Client: The target is YtrA, an HTH-type transcriptional repressor from Actinomycetota, or possibly one domain of it.

Target sequence: MIHFTVSPSSGVPPYLQLVHQVEQAIRLGHLTRGDRLPTVKEVARMVAVNPNTVLKAYRELEHKGLAQGRPGRGTFVAAEAADPVPEARLRELQDSLAGWIRSARAAGLDADGMTGLFTAALTDTTSKGDDV

Starting design, a 90-residue minibinder: MSEKTIEFNKKVLGYAFEIAEEIKGTDIRVRAIFDDDGTAELIVYALDNGEERLIDQIYLSEKYSEEYNKKLVEEMKEVVRKAKAERAAQ

Where is the site?

Consultant: It spans the target's helical residues Lys41, Pro51, Asn52, Leu55 and Arg59, along with Asn50 and Pro71 in loops. The binder faces it mainly with its strands and second helix. All structures and binding effects here are computed predictions, not laboratory measurements.

Client: Are the binder mutations D56E and Q57I together expected to increase affinity?

Consultant: No, a large decrease is expected. In the binder's third strand, Asp56 forms a salt bridge with the target's Arg59, and Gln57 rests against its Leu55. The mutant has no reliable docked position, so neither mutation can be singled out. The starting design stays.

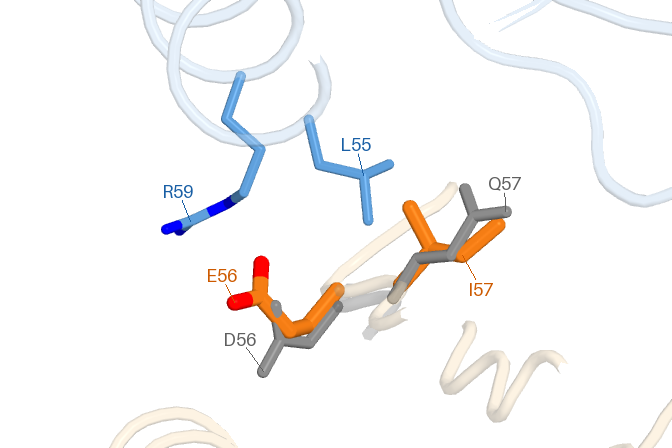
Q57I and D56E by the target's Leu55 and Arg59, with old side chains gray, new ones orange and target residues blue. Here and below, any dashes link polar atoms that lie close in one sampled model; only those that persist from model to model count as bonds in the text.

Client: How does Y59I stack up against the starting design?

Consultant: Far ahead in predicted binding, and it becomes the best design so far. The binder's Tyr59, in the third strand, packs against the target's Val40, Lys41, Pro51 and Leu55. Isoleucine keeps all but Val40, and the backbone hydrogen bond to the target's Asn52 survives. This largely nonpolar patch may prefer a side chain with no hydroxyl to accommodate.

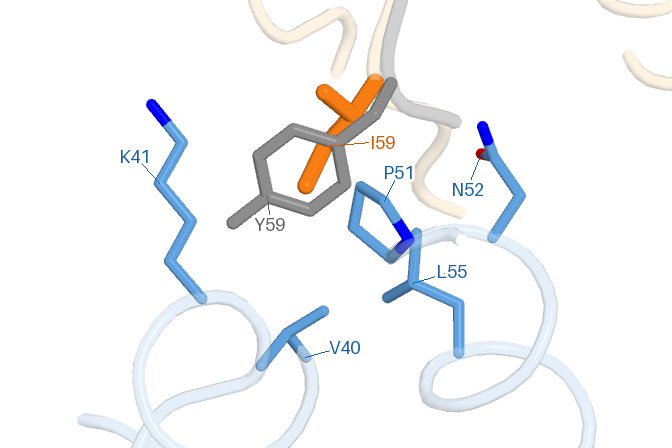
Y59I with the target's Val40, Lys41, Pro51, Asn52 and Leu55.

Client: Is I43K with E51D an upgrade over the best design so far?

Consultant: No, it's a large predicted downgrade. The binder's Ile43, in the second strand, packs on the target's Pro71, and its Glu51 pairs with the target's Arg70. Neither replacement holds a steady contact, and the binder's Leu54 loses the target's Gly69 and Pro71. Lysine may suit the nonpolar proline poorly, and aspartate may be too short.

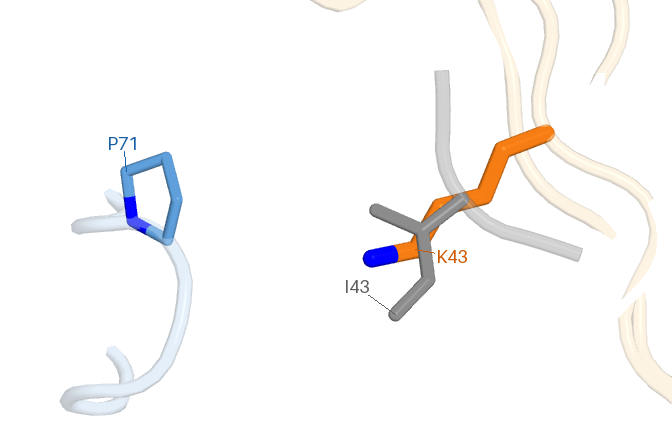
I43K beside the target's Pro71.

Client: Should R53L with D56W raise affinity?

Consultant: No, a decrease is expected. Position 53, in the binder's third strand, only grazes the target, at Pro71 before and Arg70 after. The binder's Trp56 trades the salt bridge with the target's Arg59 for packing against it, which may be a poor exchange, though neither mutation is isolated.

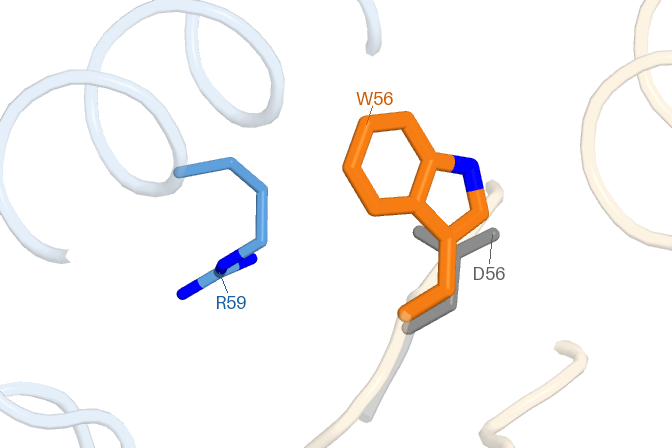
D56W beside the target's Arg59.

Client: Where does the mutant with Y45R, I55G and D56E stand?

Consultant: Far behind in the predictions. The binder's Tyr45, in the second strand, packs on the target's Pro71, which arginine hardly reaches. Its Glu56 loses the salt bridge, and Gly55, like the isoleucine before it, just brushes the target's Arg59. The binder's Ile43 and Glu52 also leave Pro71, with Glu52 now near the like-charged target Glu62. Glycine may loosen the strand as well.

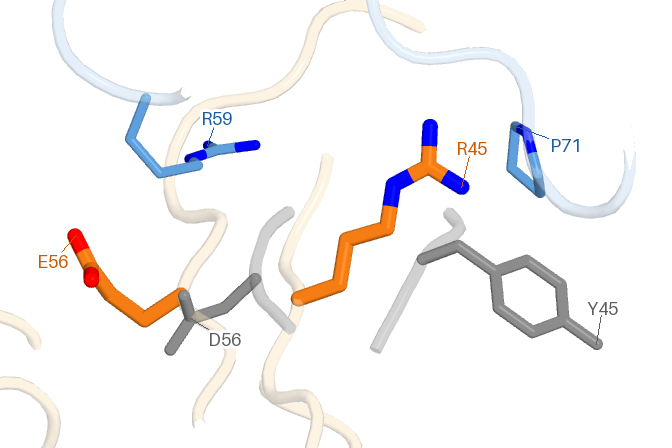
D56E and Y45R with the target's Arg59 and Pro71.

Client: Is Y64F an upgrade?

Consultant: No, it's a predicted downgrade. Tyr64, in a binder loop, hydrogen-bonds to the target's Asn50. Phenylalanine lacks the hydroxyl and packs on the target's Asn50 and Pro51 instead. The binder also loses some packing on the target's Pro71 and Gly69, so the cost may extend beyond that bond.

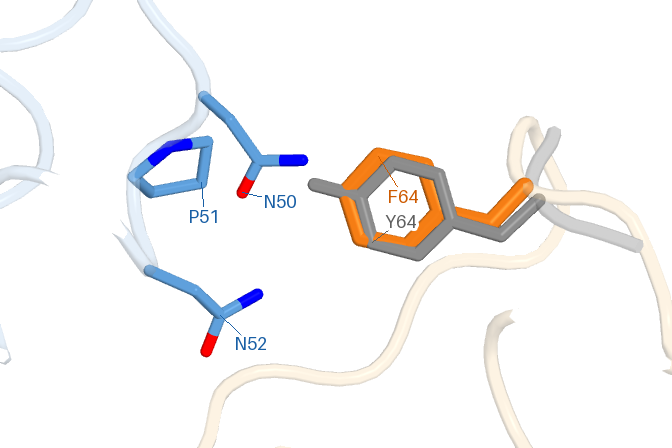
Y64F with the target's Asn50, Pro51 and Asn52.

Client: Is R53K with Y68Q expected to strengthen binding?

Consultant: No, a large decrease is expected. Tyr68, on the binder's second helix, hydrogen-bonds to the target's Asn50, while its Arg53 only skims the target's Pro71. Neither new side chain keeps a lasting contact. Glutamine can form hydrogen bonds, but perhaps lacks the reach here.

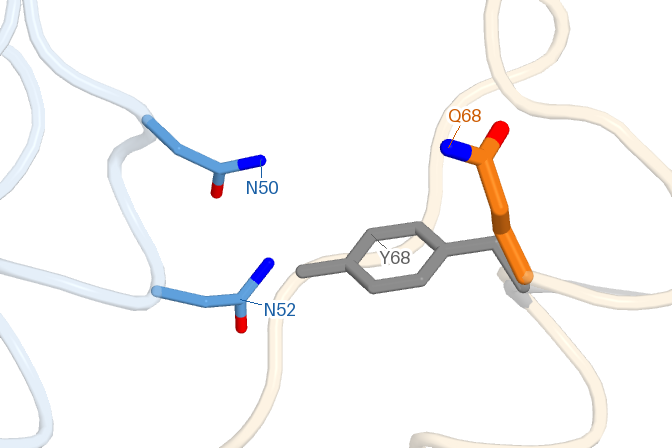
Y68Q with the target's Asn50 and Asn52.

Client: How does E51Y compare with the best design so far?

Consultant: It is modelled far behind. Glu51, in the binder's third strand, forms a salt bridge with the target's Arg70. Tyrosine removes the charge, and no dependable pose emerges, which suggests that this pairing helps position the binder.

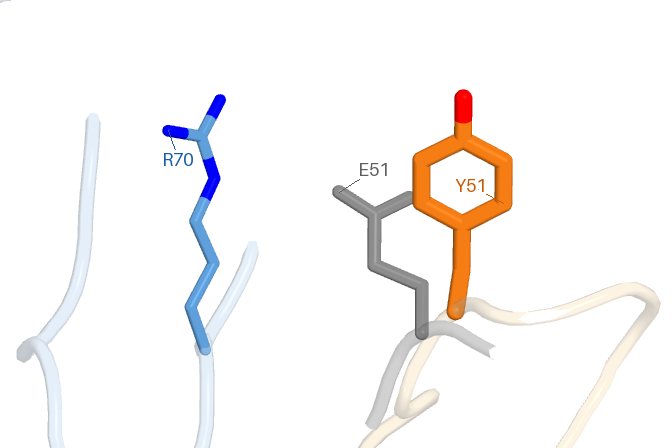
E51Y beside the target's Arg70.

Client: Do R31M, D56L and Y64F together make an upgrade?

Consultant: Yes, a predicted upgrade, and all three carry forward. In the binder's first strand, Arg31 barely meets the target's Pro71 and Gly72, whereas methionine packs on Pro71, a natural partner for a nonpolar chain. The binder's Leu56 lies against the target's Arg59 in place of the salt bridge, its Phe64 swaps the Asn50 bond for packing on the target's Pro51, and its Ile59 gains the target's Val40. Since Y64F alone fares worse, the benefit probably comes from the other mutations or the combination.

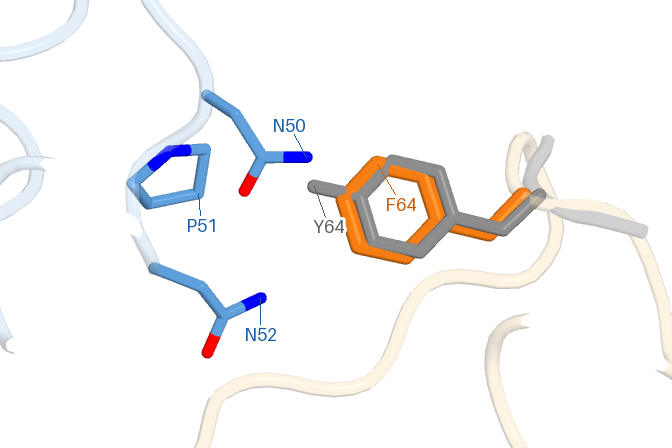
Y64F with the target's Asn50, Pro51 and Asn52.

Client: Would Y45M, E52P and Y68R increase affinity?

Consultant: No, a large decrease is expected. The binder's Tyr45 and Glu52 both pack on the target's Pro71, and its Tyr68 bonds to the target's Asn50. With all three replaced, the docking is uncertain. Proline tends to disrupt strands, but its share of the loss is unknown.

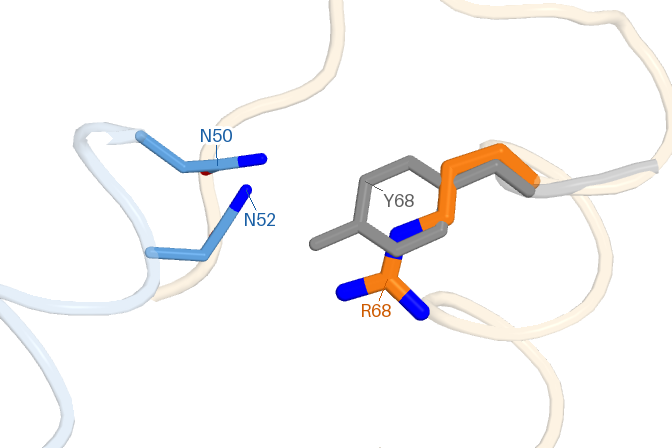
Y68R, laid onto the earlier design's pose, with the target's Asn50 and Asn52.

Client: How does Y68F stack up?

Consultant: Far behind on predicted binding. Only the hydroxyl of the binder's Tyr68 is removed, yet the hydrogen bond to the target's Asn50 gives way to a glancing touch. That points to the hydroxyl as important.

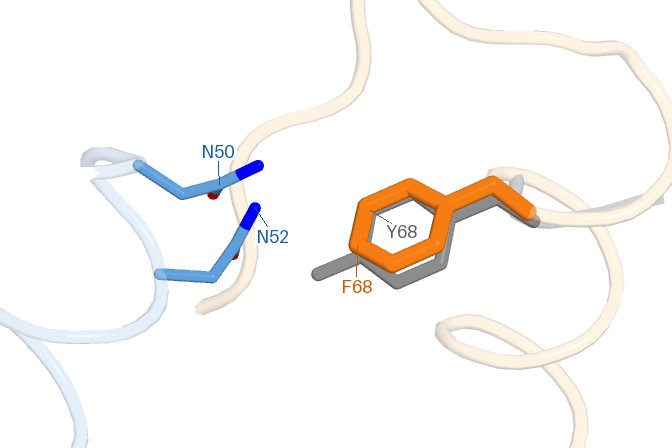
Y68F with the target's Asn50 and Asn52.

Client: Is Y68R on its own an upgrade?

Consultant: No, it's a steep predicted downgrade, with no trustworthy pose. Arginine can donate hydrogen bonds, but it is flexible and charged. The target's Asn50 seems to need the precisely placed hydroxyl of the binder's Tyr68.

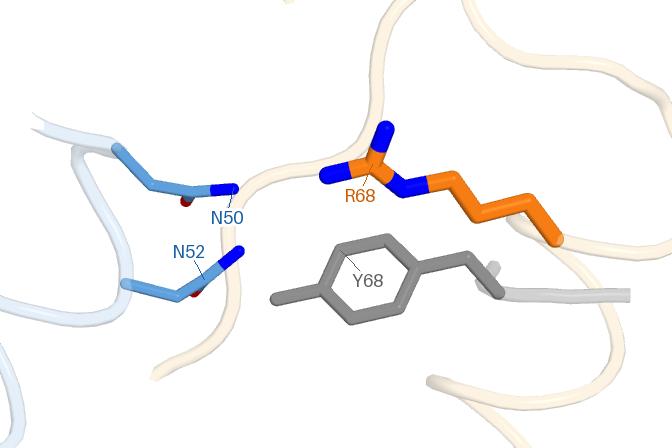
Y68R with the target's Asn50 and Asn52.

Client: Is T39S with I59F expected to increase affinity?

Consultant: Yes, an increase is expected, making this the best design so far. Ser39, in the binder's second strand, keeps threonine's hydrogen bond to the target's Lys41. The binder's Phe59 packs on the target's Lys41 and Pro51, where isoleucine meets Val40, Pro51 and Leu55, and retains the backbone bond to Asn52. The binder's Phe64 slips off Pro51. A flat ring may fit well against lysine's carbon chain and the proline, but either mutation could supply the gain.

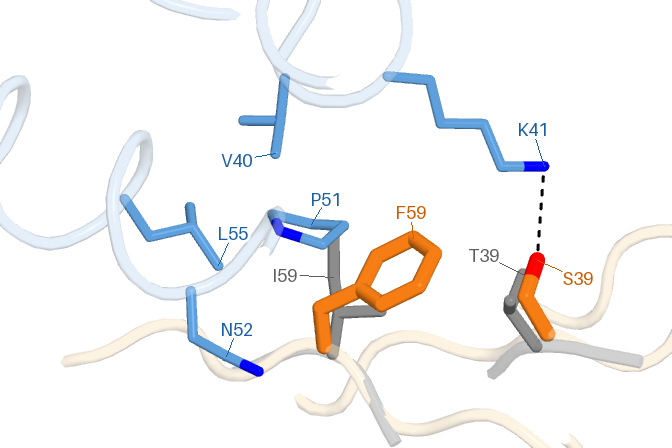
I59F and T39S with the target's Val40, Lys41, Pro51, Asn52 and Leu55.

Client: Where does Y45N land against that design?

Consultant: Far behind, by prediction. Unlike tyrosine, the binder's small, polar Asn45 scarcely touches the target's Pro71, and its Met31, Ile43 and Glu52 lose that proline too. Its Phe59 picks up the target's Val40 and Leu55, and Phe64 the target's Asn50, without making up the loss. The tyrosine ring seems to support the whole cluster around Pro71.

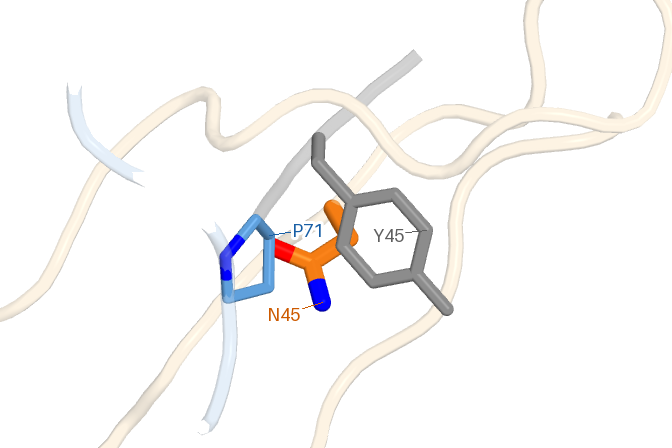
Y45N beside the target's Pro71.

Client: Are M31E, F59Y and F64K an upgrade?

Consultant: No, they are a large predicted downgrade, and the mutant finds no convincing placement. The binder's Met31, on the target's Pro71, and Phe64, loosely near its Asn50, Pro51 and Asn52, both become charged. Its Phe59, on the target's Lys41 and Pro51, gains a hydroxyl. Added polarity at these patches is a plausible cause.

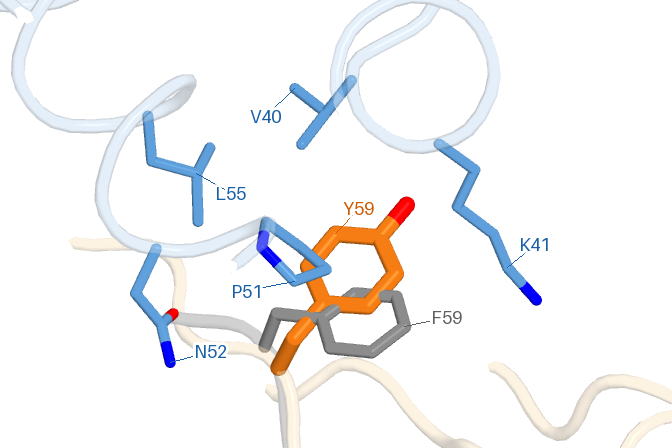
F59Y with the target's Val40, Lys41, Pro51, Asn52 and Leu55.

Client: Should Q57G, Y68P and L72M improve affinity?

Consultant: No, a large decrease is expected. The binder's Gly57 has no side chain to continue glutamine's packing on the target's Leu55. Its Pro68 loses the bond to the target's Asn50 and may distort the helix. On that same helix, Met72 packs on the target's Asn52 as leucine does, making it the least obvious suspect.

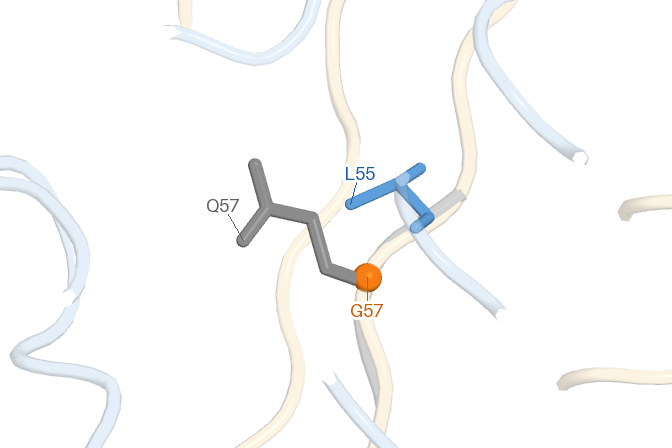
Q57G beside the target's Leu55.

Client: How does the mutant with I55V, L56D and F59I compare?

Consultant: It is predicted to trail far behind. The binder's position 55 has no steady contact either way. Its Leu56 by now only brushes the target's Arg59, and aspartate forms no salt bridge there. Its Ile59 trades the target's Lys41 for Val40 and Leu55, while Phe64 regains the target's Pro51. These shifts don't explain so large a drop.

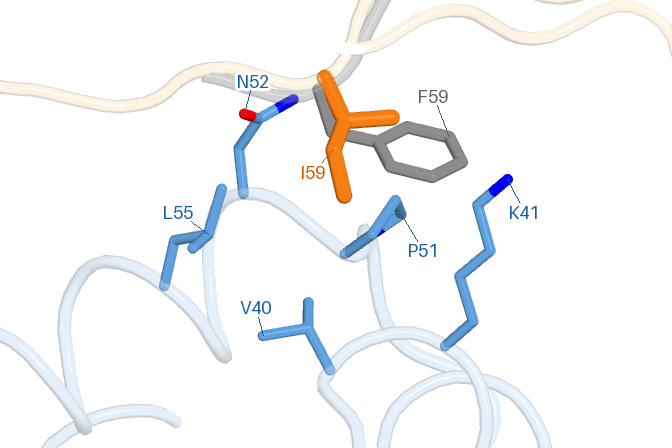
F59I with the target's Val40, Lys41, Pro51, Asn52 and Leu55.

Client: Is E52A an upgrade?

Consultant: No, it's a large predicted downgrade. Alanine at this spot in the binder's third strand still packs on the target's Pro71, as glutamate does, so the contacts leave the result unexplained. Glutamate's charge may suit this arginine-rich stretch of the target, but that is conjecture.

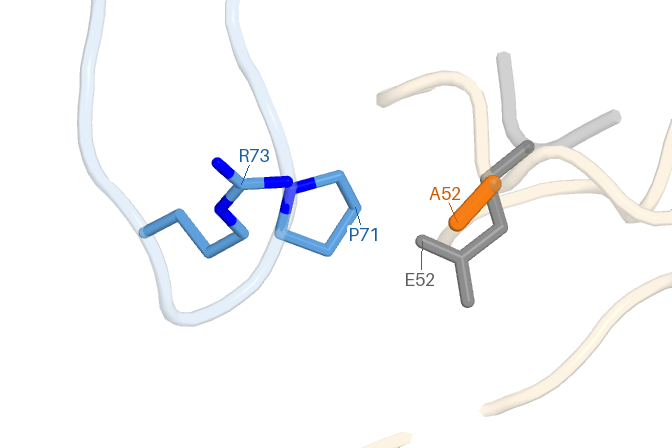
E52A with the target's Pro71 and Arg73.

Client: Are L56D, F59V and F64W expected to increase affinity?

Consultant: No, a decrease is expected. The binder's Asp56 restores the salt bridge with the target's Arg59, and its Trp64 packs on the target's Asn50 and Pro51, which phenylalanine only grazes. Its Val59 keeps the target's Pro51 and the backbone bond to Asn52 but loses Lys41. Valine may be too small, though it isn't tested alone.

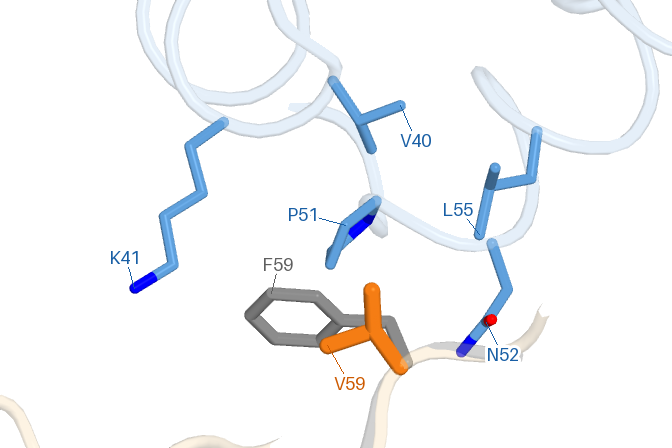
F59V with the target's Val40, Lys41, Pro51, Asn52 and Leu55.

Client: Which design is best overall?

Consultant: The one carrying R31M, T39S, D56L, Y59F and Y64F relative to the start. Its predicted binding is far better than the starting design's, and its interface is modelled with confidence.

Final sequence: MSEKTIEFNKKVLGYAFEIAEEIKGTDIRVMAIFDDDGSAELIVYALDNGEERLILQIFLSEKFSEEYNKKLVEEMKEVVRKAKAERAAQ

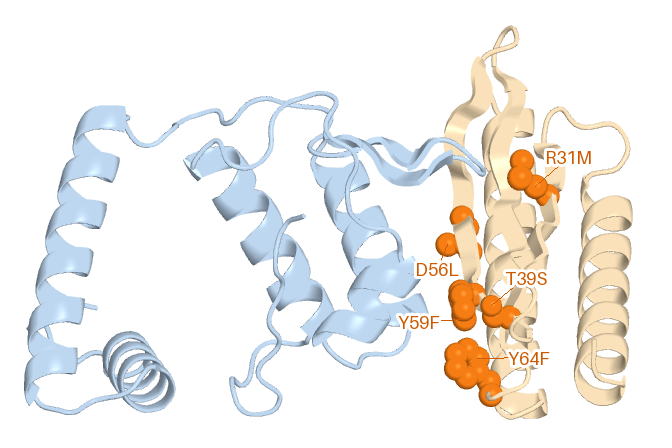
The whole final complex, with the target pale blue, the binder pale orange and side chains that differ from the start as orange spheres.

Client: What does this target want from a binder?

Consultant: The predictions favor enclosing the target's Pro71 with the binder's Met31, Ile43, Tyr45, Glu52 and Leu54, a mostly nonpolar cluster in which the tyrosine ring and the glutamate both matter. They favor a hydrophobic residue at binder position 59, phenylalanine or isoleucine, against the target's Pro51, with its backbone bonded to Asn52. The target's Asn50 is best served by the binder's Tyr68, hydroxyl included.

The target's Lys41 pairs with the binder's Asp35 and Asp37, which are never varied, and with a small hydroxyl side chain at 39. The binder's Gln57 and Leu72 add packing on the target's Leu55 and Asn52. Glutamate is worth keeping at binder position 51, whereas the salt bridge from 56 and the hydrogen bond from 64 appear dispensable in the right combination.

The predictions argue against replacing the binder's Tyr68 or shrinking its Tyr45 or Glu52. Less certainly, since these come only in combinations, they disfavor new charges in the cluster around the target's Pro71, and glycine or proline in the binder's contacting strands and helix.